Antibody Fv substitutions against a Pseudomonas adenylate cyclase

The surface this antibody covers on Pseudomonas adenylate cyclase is mostly helical, with a few loop residues. It offers a patch of aromatic side chains, along with several arginines, lysines and aspartates. All structures and binding effects described here are predicted by computer, and none has been measured in a lab.

The target sequence is: MQAEIAIRIDLPKPIAEAWLQQLRSELRQGFDLHWYDDRYRTVPAGLRSARILEDHPALAGHKRTIGALKAALAMPEKHA

The starting Fv is: VH: QVQLQESGPGLVKPSETLSLTCTVSGFPISDYGLHWVRQAPGKGLEWLGVIYSGGKTYYNTPFTSRLTISVDTSKNQFSLKLSSVTAADTAVYYCARFAHMVLDHWGQGTLVTVSS VL: EIVLTQSPDFQSVTPKEKVTITCRASQSVDEDLHWYQQKPDQSPKLLIKHADELDSGIPSRFSGSGSGTDFTLTINSLEAEDAATYYCQQTHSVAATFGQGTKLEIK

Backbone model:
């Protein structure tokens, strides 16, 4: 069992939006580098992305952070 | 300026082999997966297969015995061959580039009619 | 095999109305779902990539949402030029399959 670390960060909306864009770009670059790596050629076609993320924890971190930023940015603002 | 262009005969006789070429520019073919997709008249999009690094391929299951996708990286071309065609293989055939986890650029498509 | 099922198959719509099209995947595809627009005699045109990101040059009246198995394409204030067939596609698997399509027509 892996312990999880909880992180709370308060960001102005424009900074959160810019960070989301950068993380999406970096995640896609990571997949471009690895998607066709011979290491994965015998991995079942539906499991390739999961295996790449297992092998590259920083990309997995990007994917999780993207999800959190999207969820936070989707929340309605209260009295802007 | 990523561009893809399909070419080949518009008419193929039943039982023969359909053969198409996709010529690409604006990116090196060896760095990306190249997909073939077809669309029968009035029907939806059907994924056929992909070729990627080292000439590795994945084919959609119904086509595994009939489909060959190949690449000539020195000419920035890849090819599709579909053997033993019938009228059911009449379709517009597209080639498309896979980058950034999406098919981001498509050719214009070429119609192939299978008819006696 | 990942199967994508769109709803509805066909919708007749009035300009300026909001249109919603759904796509359901047979197993999770995370955010690896994309939307294409296809007009008669044209190749598919990418609209929304990665569930919710507009492709460059796409009008802001288009939006996408969802993750996992349930996805939605929304057209806010439909325009006549939006009459087309819309397809979802997943790239979570190397076998990049498509939904069956949704045809929008103008009333």
């Amino acid at each position: 069992m892996q312990a999880e670390i909880a992180i709370r960060i308060d960001l102005p909306k424009p900074i959160a939006e810019a960070w989301l864009q950068q993380l999406r770009s970096e995640l896609r670059q990571g997949f471009d580098l690895h998607w066709y790596d011979d290491r994965y050629r015998t991995v079942p076609a539906g499991l390739r992305s999961a295996r790449i993320l297992e092998d590259h924890p920083a990309l997995a971190g990007h994917k999780r952070t993207i999800g959190a930023l999207k969820a936070a940015l989707a929340m309605p603002e209260k009295h802007a | 300026q990523v561009q893809l262009q399909e070419s080949g005969p518009g008419l193929v006789k039943p039982s023969e082999t359909l053969s198409l070429t996709c010529t690409v520019s604006g990116f090196p073919i060896s760095d990306y997966g190249l997909h073939w997709v077809r669309q029968a008249p009035g029907k939806g999009l059907e994924w056929l297969g992909v070729i990627y690094s080292g000439g590795k391929t994945y084919y959609n299951t119904p086509f595994t015995s009939r489909l060959t996708i190949s690449v000539d990286t020195s000419k920035n071309q890849f090819s599709l061959k579909l053997s033993s065609v019938t009228a059911a293989d009449t379709a517009v055939y597209y080639c498309a580039r896979f980058a950034h986890m999406v098919l981001d650029h498509w050719g214009q498509g070429t119609l192939v009619t299978v008819s006696s | 095999e990942i199967v994508l099922t769109q709803s509805p198959d066909f919708q007749s719509v009035t300009p300026k109305e909001k249109v919603t099209i759904t796509c359901r995947a047979s197993q999770s595809v995370d955010e690896d779902l994309h939307w294409y627009q296809q007009k008669p005699d044209q190749s598919p045109k990418l609209l929304i990539k990665h569930a919710d990101e507009l492709d460059s040059g796409i009008p802001s009246r288009f939006s996408g949402s969802g993750s996992g198995t349930d996805f939605t394409l929304t057209i806010n204030s439909l325009e006549a030029e939006d009459a087309a067939t819309y397809y979802c596609q997943q790239t979570h698997s190397v076998a990049a399959t498509f939904g069956q399509g949704t045809k929008l027509e103008i009333k």

HC and LC mark the antibody's heavy and light chains, and residues without either label belong to the target. Numbering runs sequentially along each chain. Each design is built on the baseline, meaning the best design so far, which at first is the starting Fv.

With LC valine 94 changed to phenylalanine, predicted binding drops sharply. LC Val94 rests against Trp35 and Arg48, whereas the variant cannot be placed reliably on the target. The ring is probably too large for that space.

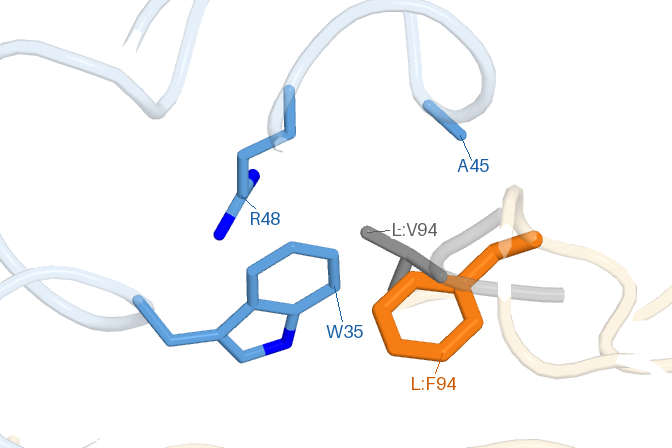
LC valine 94 to phenylalanine is overlaid on the baseline pose, with the old side chain gray, the new one orange, and target Trp35, Ala45 and Arg48 blue. Throughout, dashed lines are the polar contacts of just the one model drawn; the description keeps to bonds found in a majority of the models.

LC valine 94 to threonine is computed to be strongly unfavorable. Threonine is about valine's size, yet no dependable complex emerges. A hydroxyl in place of a methyl likely makes a poor neighbor for the Trp35 ring, so LC Val94 stays.

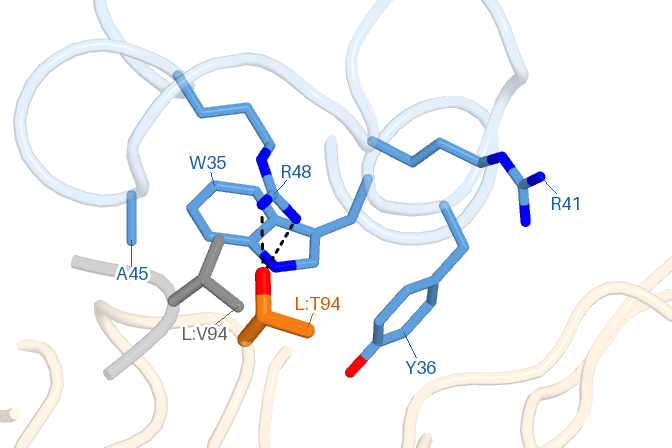
LC valine 94 to threonine is shown with Trp35, Tyr36, Arg41, Ala45 and Arg48.

A design combining HC tyrosine 32 to phenylalanine with HC histidine 100 to tyrosine is predicted to be a much weaker binder. In the baseline, HC Tyr32 only grazes Tyr36, while HC His100 lies against Arg28 and hydrogen bonds to Asp32. The variant's binding mode is uncertain, and neither substitution can be blamed alone.

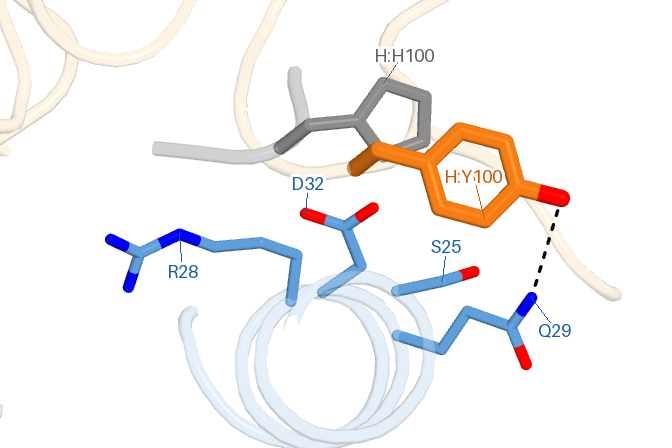
HC histidine 100 to tyrosine is shown with Ser25, Arg28, Gln29 and Asp32.

On changing LC serine 93 to tryptophan, the complex is expected to form far less readily. The serine just brushes Ala45 and Gly46. There is no trustworthy structure for the variant, but an indole may well crowd this target loop.

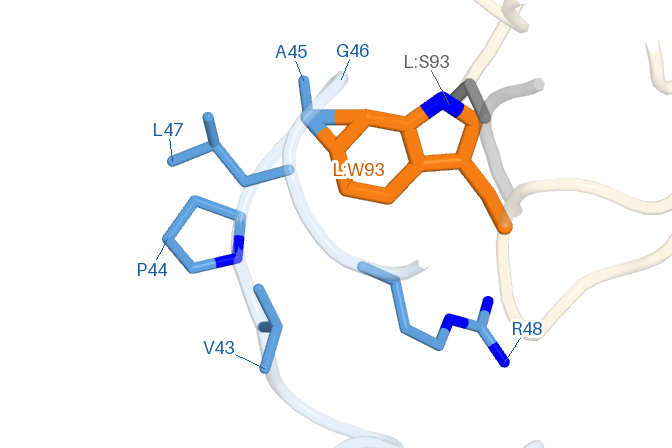
LC serine 93 to tryptophan is shown beside the target stretch from Val43 to Arg48.

Relative to the baseline, LC serine 93 to aspartate is predicted to bind far better. Where serine hardly reaches the loop, aspartate settles against Ala45, although HC His100 loses its packing on Arg28. These small shifts do not fully explain so large a gain, and the negative charge may also suit an arginine-rich surface. This becomes the baseline.

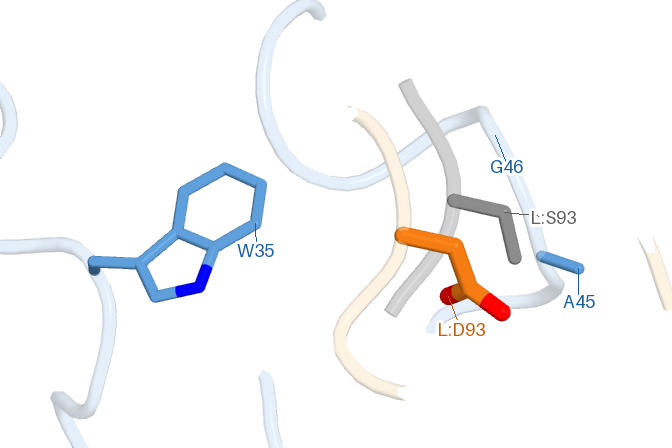
LC serine 93 to aspartate is shown with Trp35, Ala45 and Gly46.

For HC phenylalanine 98 to valine, computed affinity declines steeply. HC Phe98 contacts both Trp35 and Tyr36, and with valine the model finds no convincing arrangement. A short, branched side chain presumably cannot reach across both rings.

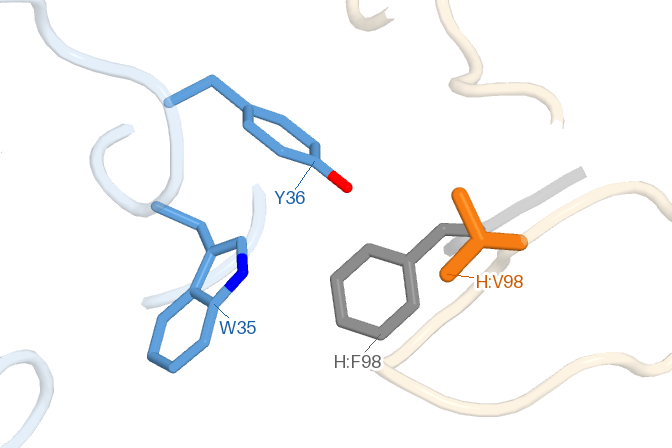
HC phenylalanine 98 to valine is overlaid on the baseline pose beside Trp35 and Tyr36.

Given HC tyrosine 52 to phenylalanine plus HC phenylalanine 98 to leucine, predicted binding falls a long way. Both original residues lean on Tyr36, HC Phe98 also meets Trp35, and the variant's contacts are unresolved. The valine result makes the lost ring at HC 98 a reasonable suspect, but this pair does not isolate it.

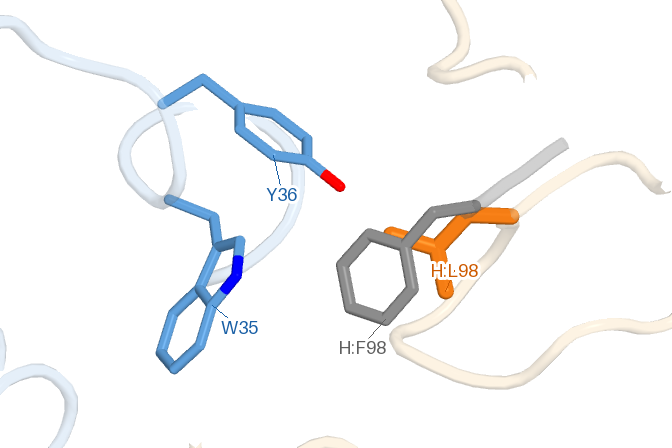
HC phenylalanine 98 to leucine is shown with Trp35 and Tyr36.

LC aspartate 30 to arginine is modelled as highly unfavorable. LC Asp30 forms a salt bridge with Lys63, and the variant has no well-defined fit. Reversing the charge probably turns that attraction into repulsion, so the aspartate remains.

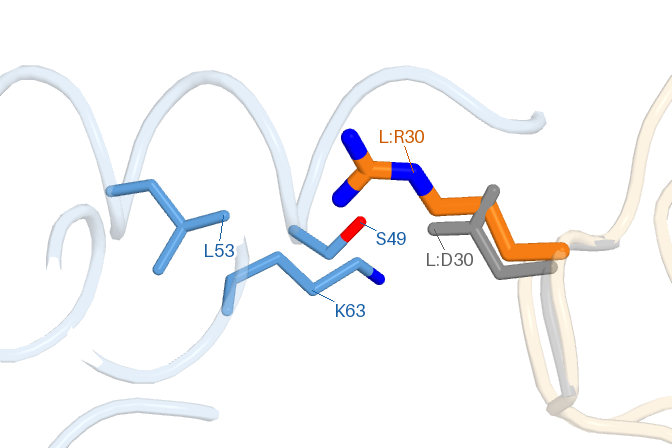
LC aspartate 30 to arginine is overlaid on the baseline pose near Ser49, Leu53 and Lys63.

The design carrying HC glycine 33 to alanine is predicted to be the stronger binder. Glycine scarcely meets Tyr36, while the added methyl presses against it, plausibly filling a small gap. HC Tyr58 also gains packing on Tyr36 and a hydrogen bond to its backbone, and the HC Thr57 backbone bonds to Arg41. The salt bridge from HC Lys56 to Asp38 and a hydrogen bond from HC His100 to Asp32 are lost. HC Ala33 joins the baseline.

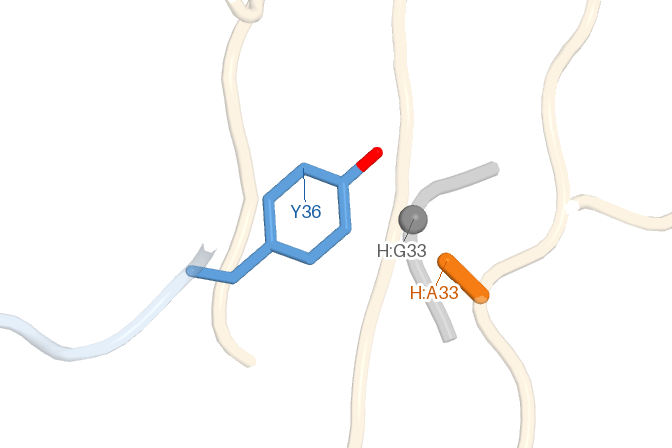
HC glycine 33 to alanine is shown with Tyr36.

After HC lysine 56 to asparagine and HC methionine 101 to tryptophan, the complex is expected to form much less readily. HC Lys56 only skims Tyr36, Asp37 and Asp38, but HC Met101 nestles among Arg28, Phe31 and Trp35, with its backbone bonded to Asp32. The variant yields no reliable structure. A rigid indole may not fit where flexible methionine does, though the HC 56 substitution could contribute.

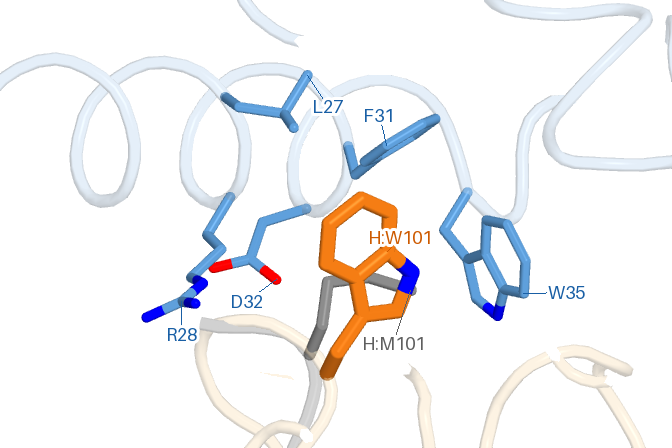
HC methionine 101 to tryptophan is overlaid on the baseline pose with Leu27, Arg28, Phe31, Asp32 and Trp35.

Compared with the baseline, HC tyrosine 52 to alanine together with HC histidine 100 to glutamate is predicted to bind better. HC Ala52 still contacts Tyr36. HC Glu100 keeps histidine's packing on Arg28 and Gln29 and its backbone bond to Asp32, while adding packing on Ser25 and hydrogen bonds to Ser25 and Gln29. Elsewhere, HC Lys56 comes to rest on Asp38, and LC Asp52 loses its salt bridge with Lys70. The new hydrogen bonds are a plausible explanation, but the gain belongs to the pair, and both carry forward.

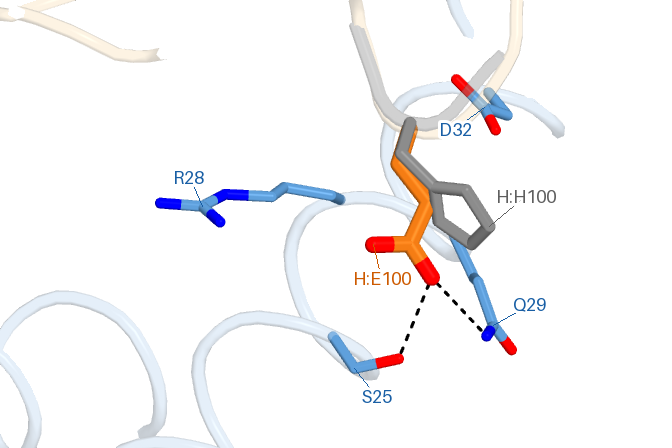
HC histidine 100 to glutamate is shown with Ser25, Arg28, Gln29 and Asp32.

With LC glutamate 31 to aspartate, computed affinity is about on par with the baseline. Either acid makes only glancing contact with Lys70, so length seems to matter little here. LC Glu31 is retained.

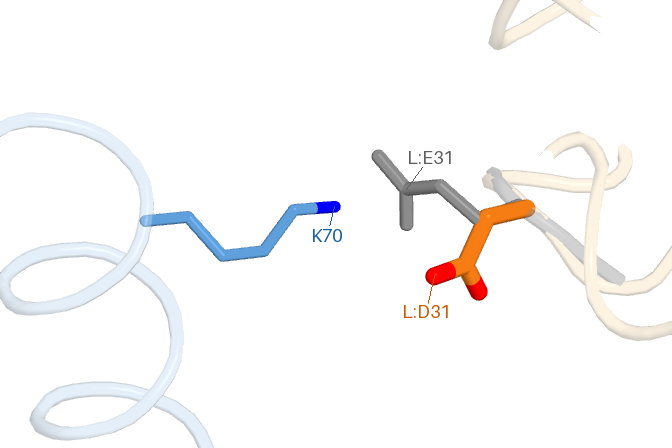
LC glutamate 31 to aspartate is shown with Lys70.

Given LC histidine 50 to aspartate, predicted binding stays roughly level. Histidine's packing on Arg28 gives way to a salt bridge with it and a backbone hydrogen bond to Arg24, and HC Glu100 now pairs with Arg28 too. However, positively charged LC Lys49 ends up against that same arginine, which may cancel the benefit. The baseline keeps LC His50.

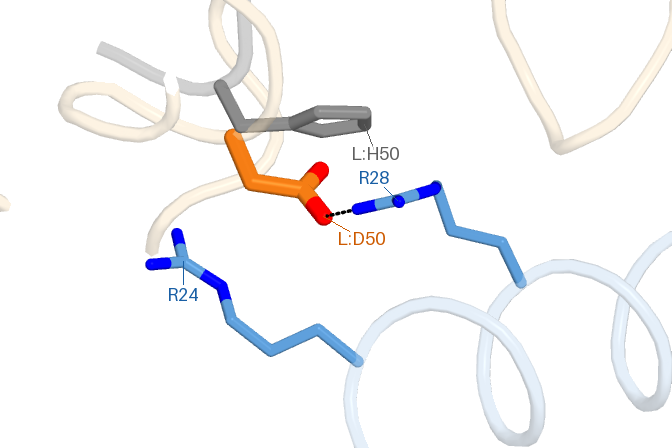
LC histidine 50 to aspartate is shown with Arg24 and Arg28.

HC histidine 35 to alanine is predicted to be unfavorable. The histidine hydrogen bonds to Tyr36, whereas alanine makes no lasting contact with the target. LC Asp52 regains its salt bridge with Lys70, apparently without making up the loss.

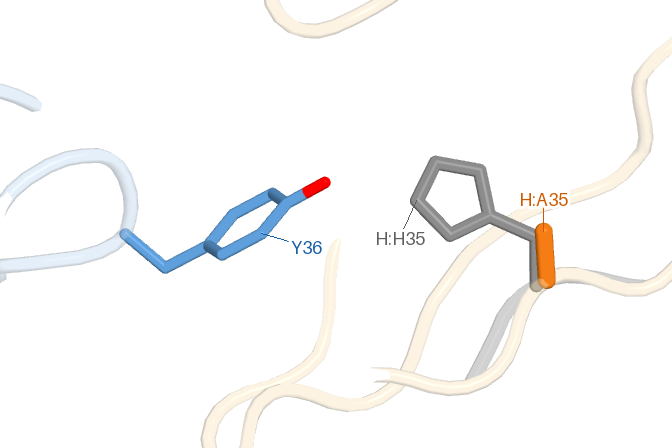
HC histidine 35 to alanine is shown with Tyr36.

The design with HC glutamate 100 to alanine and LC histidine 92 to leucine is modelled as a far weaker binder. HC Ala100 keeps the Arg28 packing and the backbone bond to Asp32 but lets go of Ser25 and Gln29. LC Leu92 still touches Gly46 but lacks histidine's hydrogen bond to its backbone. HC Met101 also loses its packing on Arg28, and LC Gln27 its bond to the Ala45 backbone, while LC Asp52 gains salt bridges with Arg24 and Lys70. Lost hydrogen bonds are the likely cost, though each substitution's share is unknown.

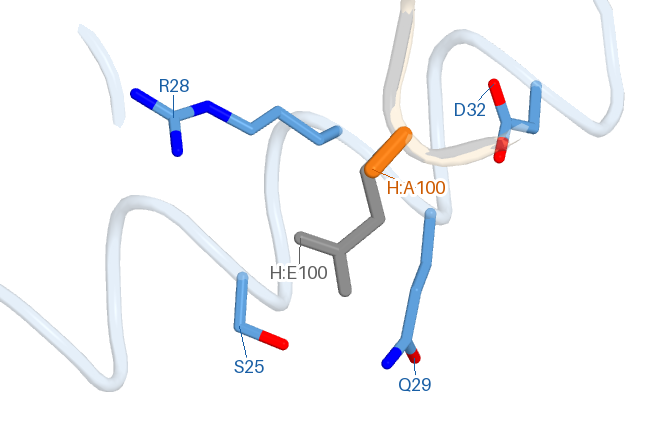
HC glutamate 100 to alanine is shown with Ser25, Arg28, Gln29 and Asp32.

On changing LC aspartate 93 to glutamate, the complex is expected to form about as readily. Packing on Ala45 loosens to light contact with Ala45 and Trp35, and LC Gln27 loses its bond to the Ala45 backbone. That tolerance suggests charge matters more than exact packing at LC 93. The aspartate stays.

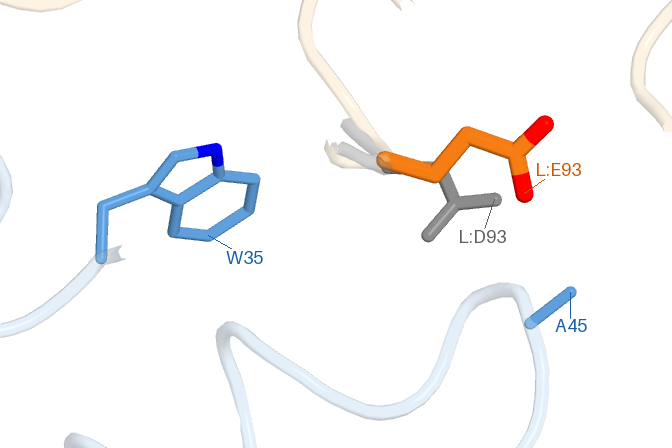
LC aspartate 93 to glutamate is shown with Trp35 and Ala45.

The best design overall carries LC serine 93 to aspartate, HC glycine 33 to alanine, HC tyrosine 52 to alanine and HC histidine 100 to glutamate. It is predicted to bind far better than the starting Fv, and its interface is modelled with confidence.

Its sequence is: VH: QVQLQESGPGLVKPSETLSLTCTVSGFPISDYALHWVRQAPGKGLEWLGVIASGGKTYYNTPFTSRLTISVDTSKNQFSLKLSSVTAADTAVYYCARFAEMVLDHWGQGTLVTVSS VL: EIVLTQSPDFQSVTPKEKVTITCRASQSVDEDLHWYQQKPDQSPKLLIKHADELDSGIPSRFSGSGSGTDFTLTINSLEAEDAATYYCQQTHDVAATFGQGTKLEIK

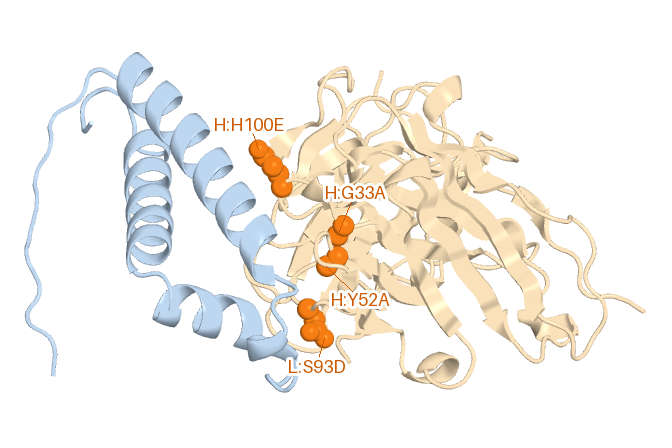
The whole final complex is shown with the target pale blue, the Fv pale orange, and side chains that differ from the start as orange spheres.

Against this target, the predictions favor a close fit around Trp35 and Tyr36: phenylalanine at HC 98, valine at LC 94, alanine over glycine at HC 33, and a hydrogen-bonding histidine at HC 35. Around that patch they favor acids at LC 30, facing Lys63, and at LC 93, where either aspartate or glutamate serves. On the weaker evidence of paired substitutions, they also favor glutamate at HC 100 reaching Ser25 and Gln29, flexible methionine at HC 101 and histidine at LC 92, while alanine suffices at HC 52.

They argue against bulky rings at LC 93 or LC 94, a polar group at LC 94, a smaller side chain at HC 98, and positive charge at LC 30. Extra salt bridges to Arg24, Arg28 or Lys70 do not guarantee better predicted binding, particularly when hydrogen bonds are lost elsewhere.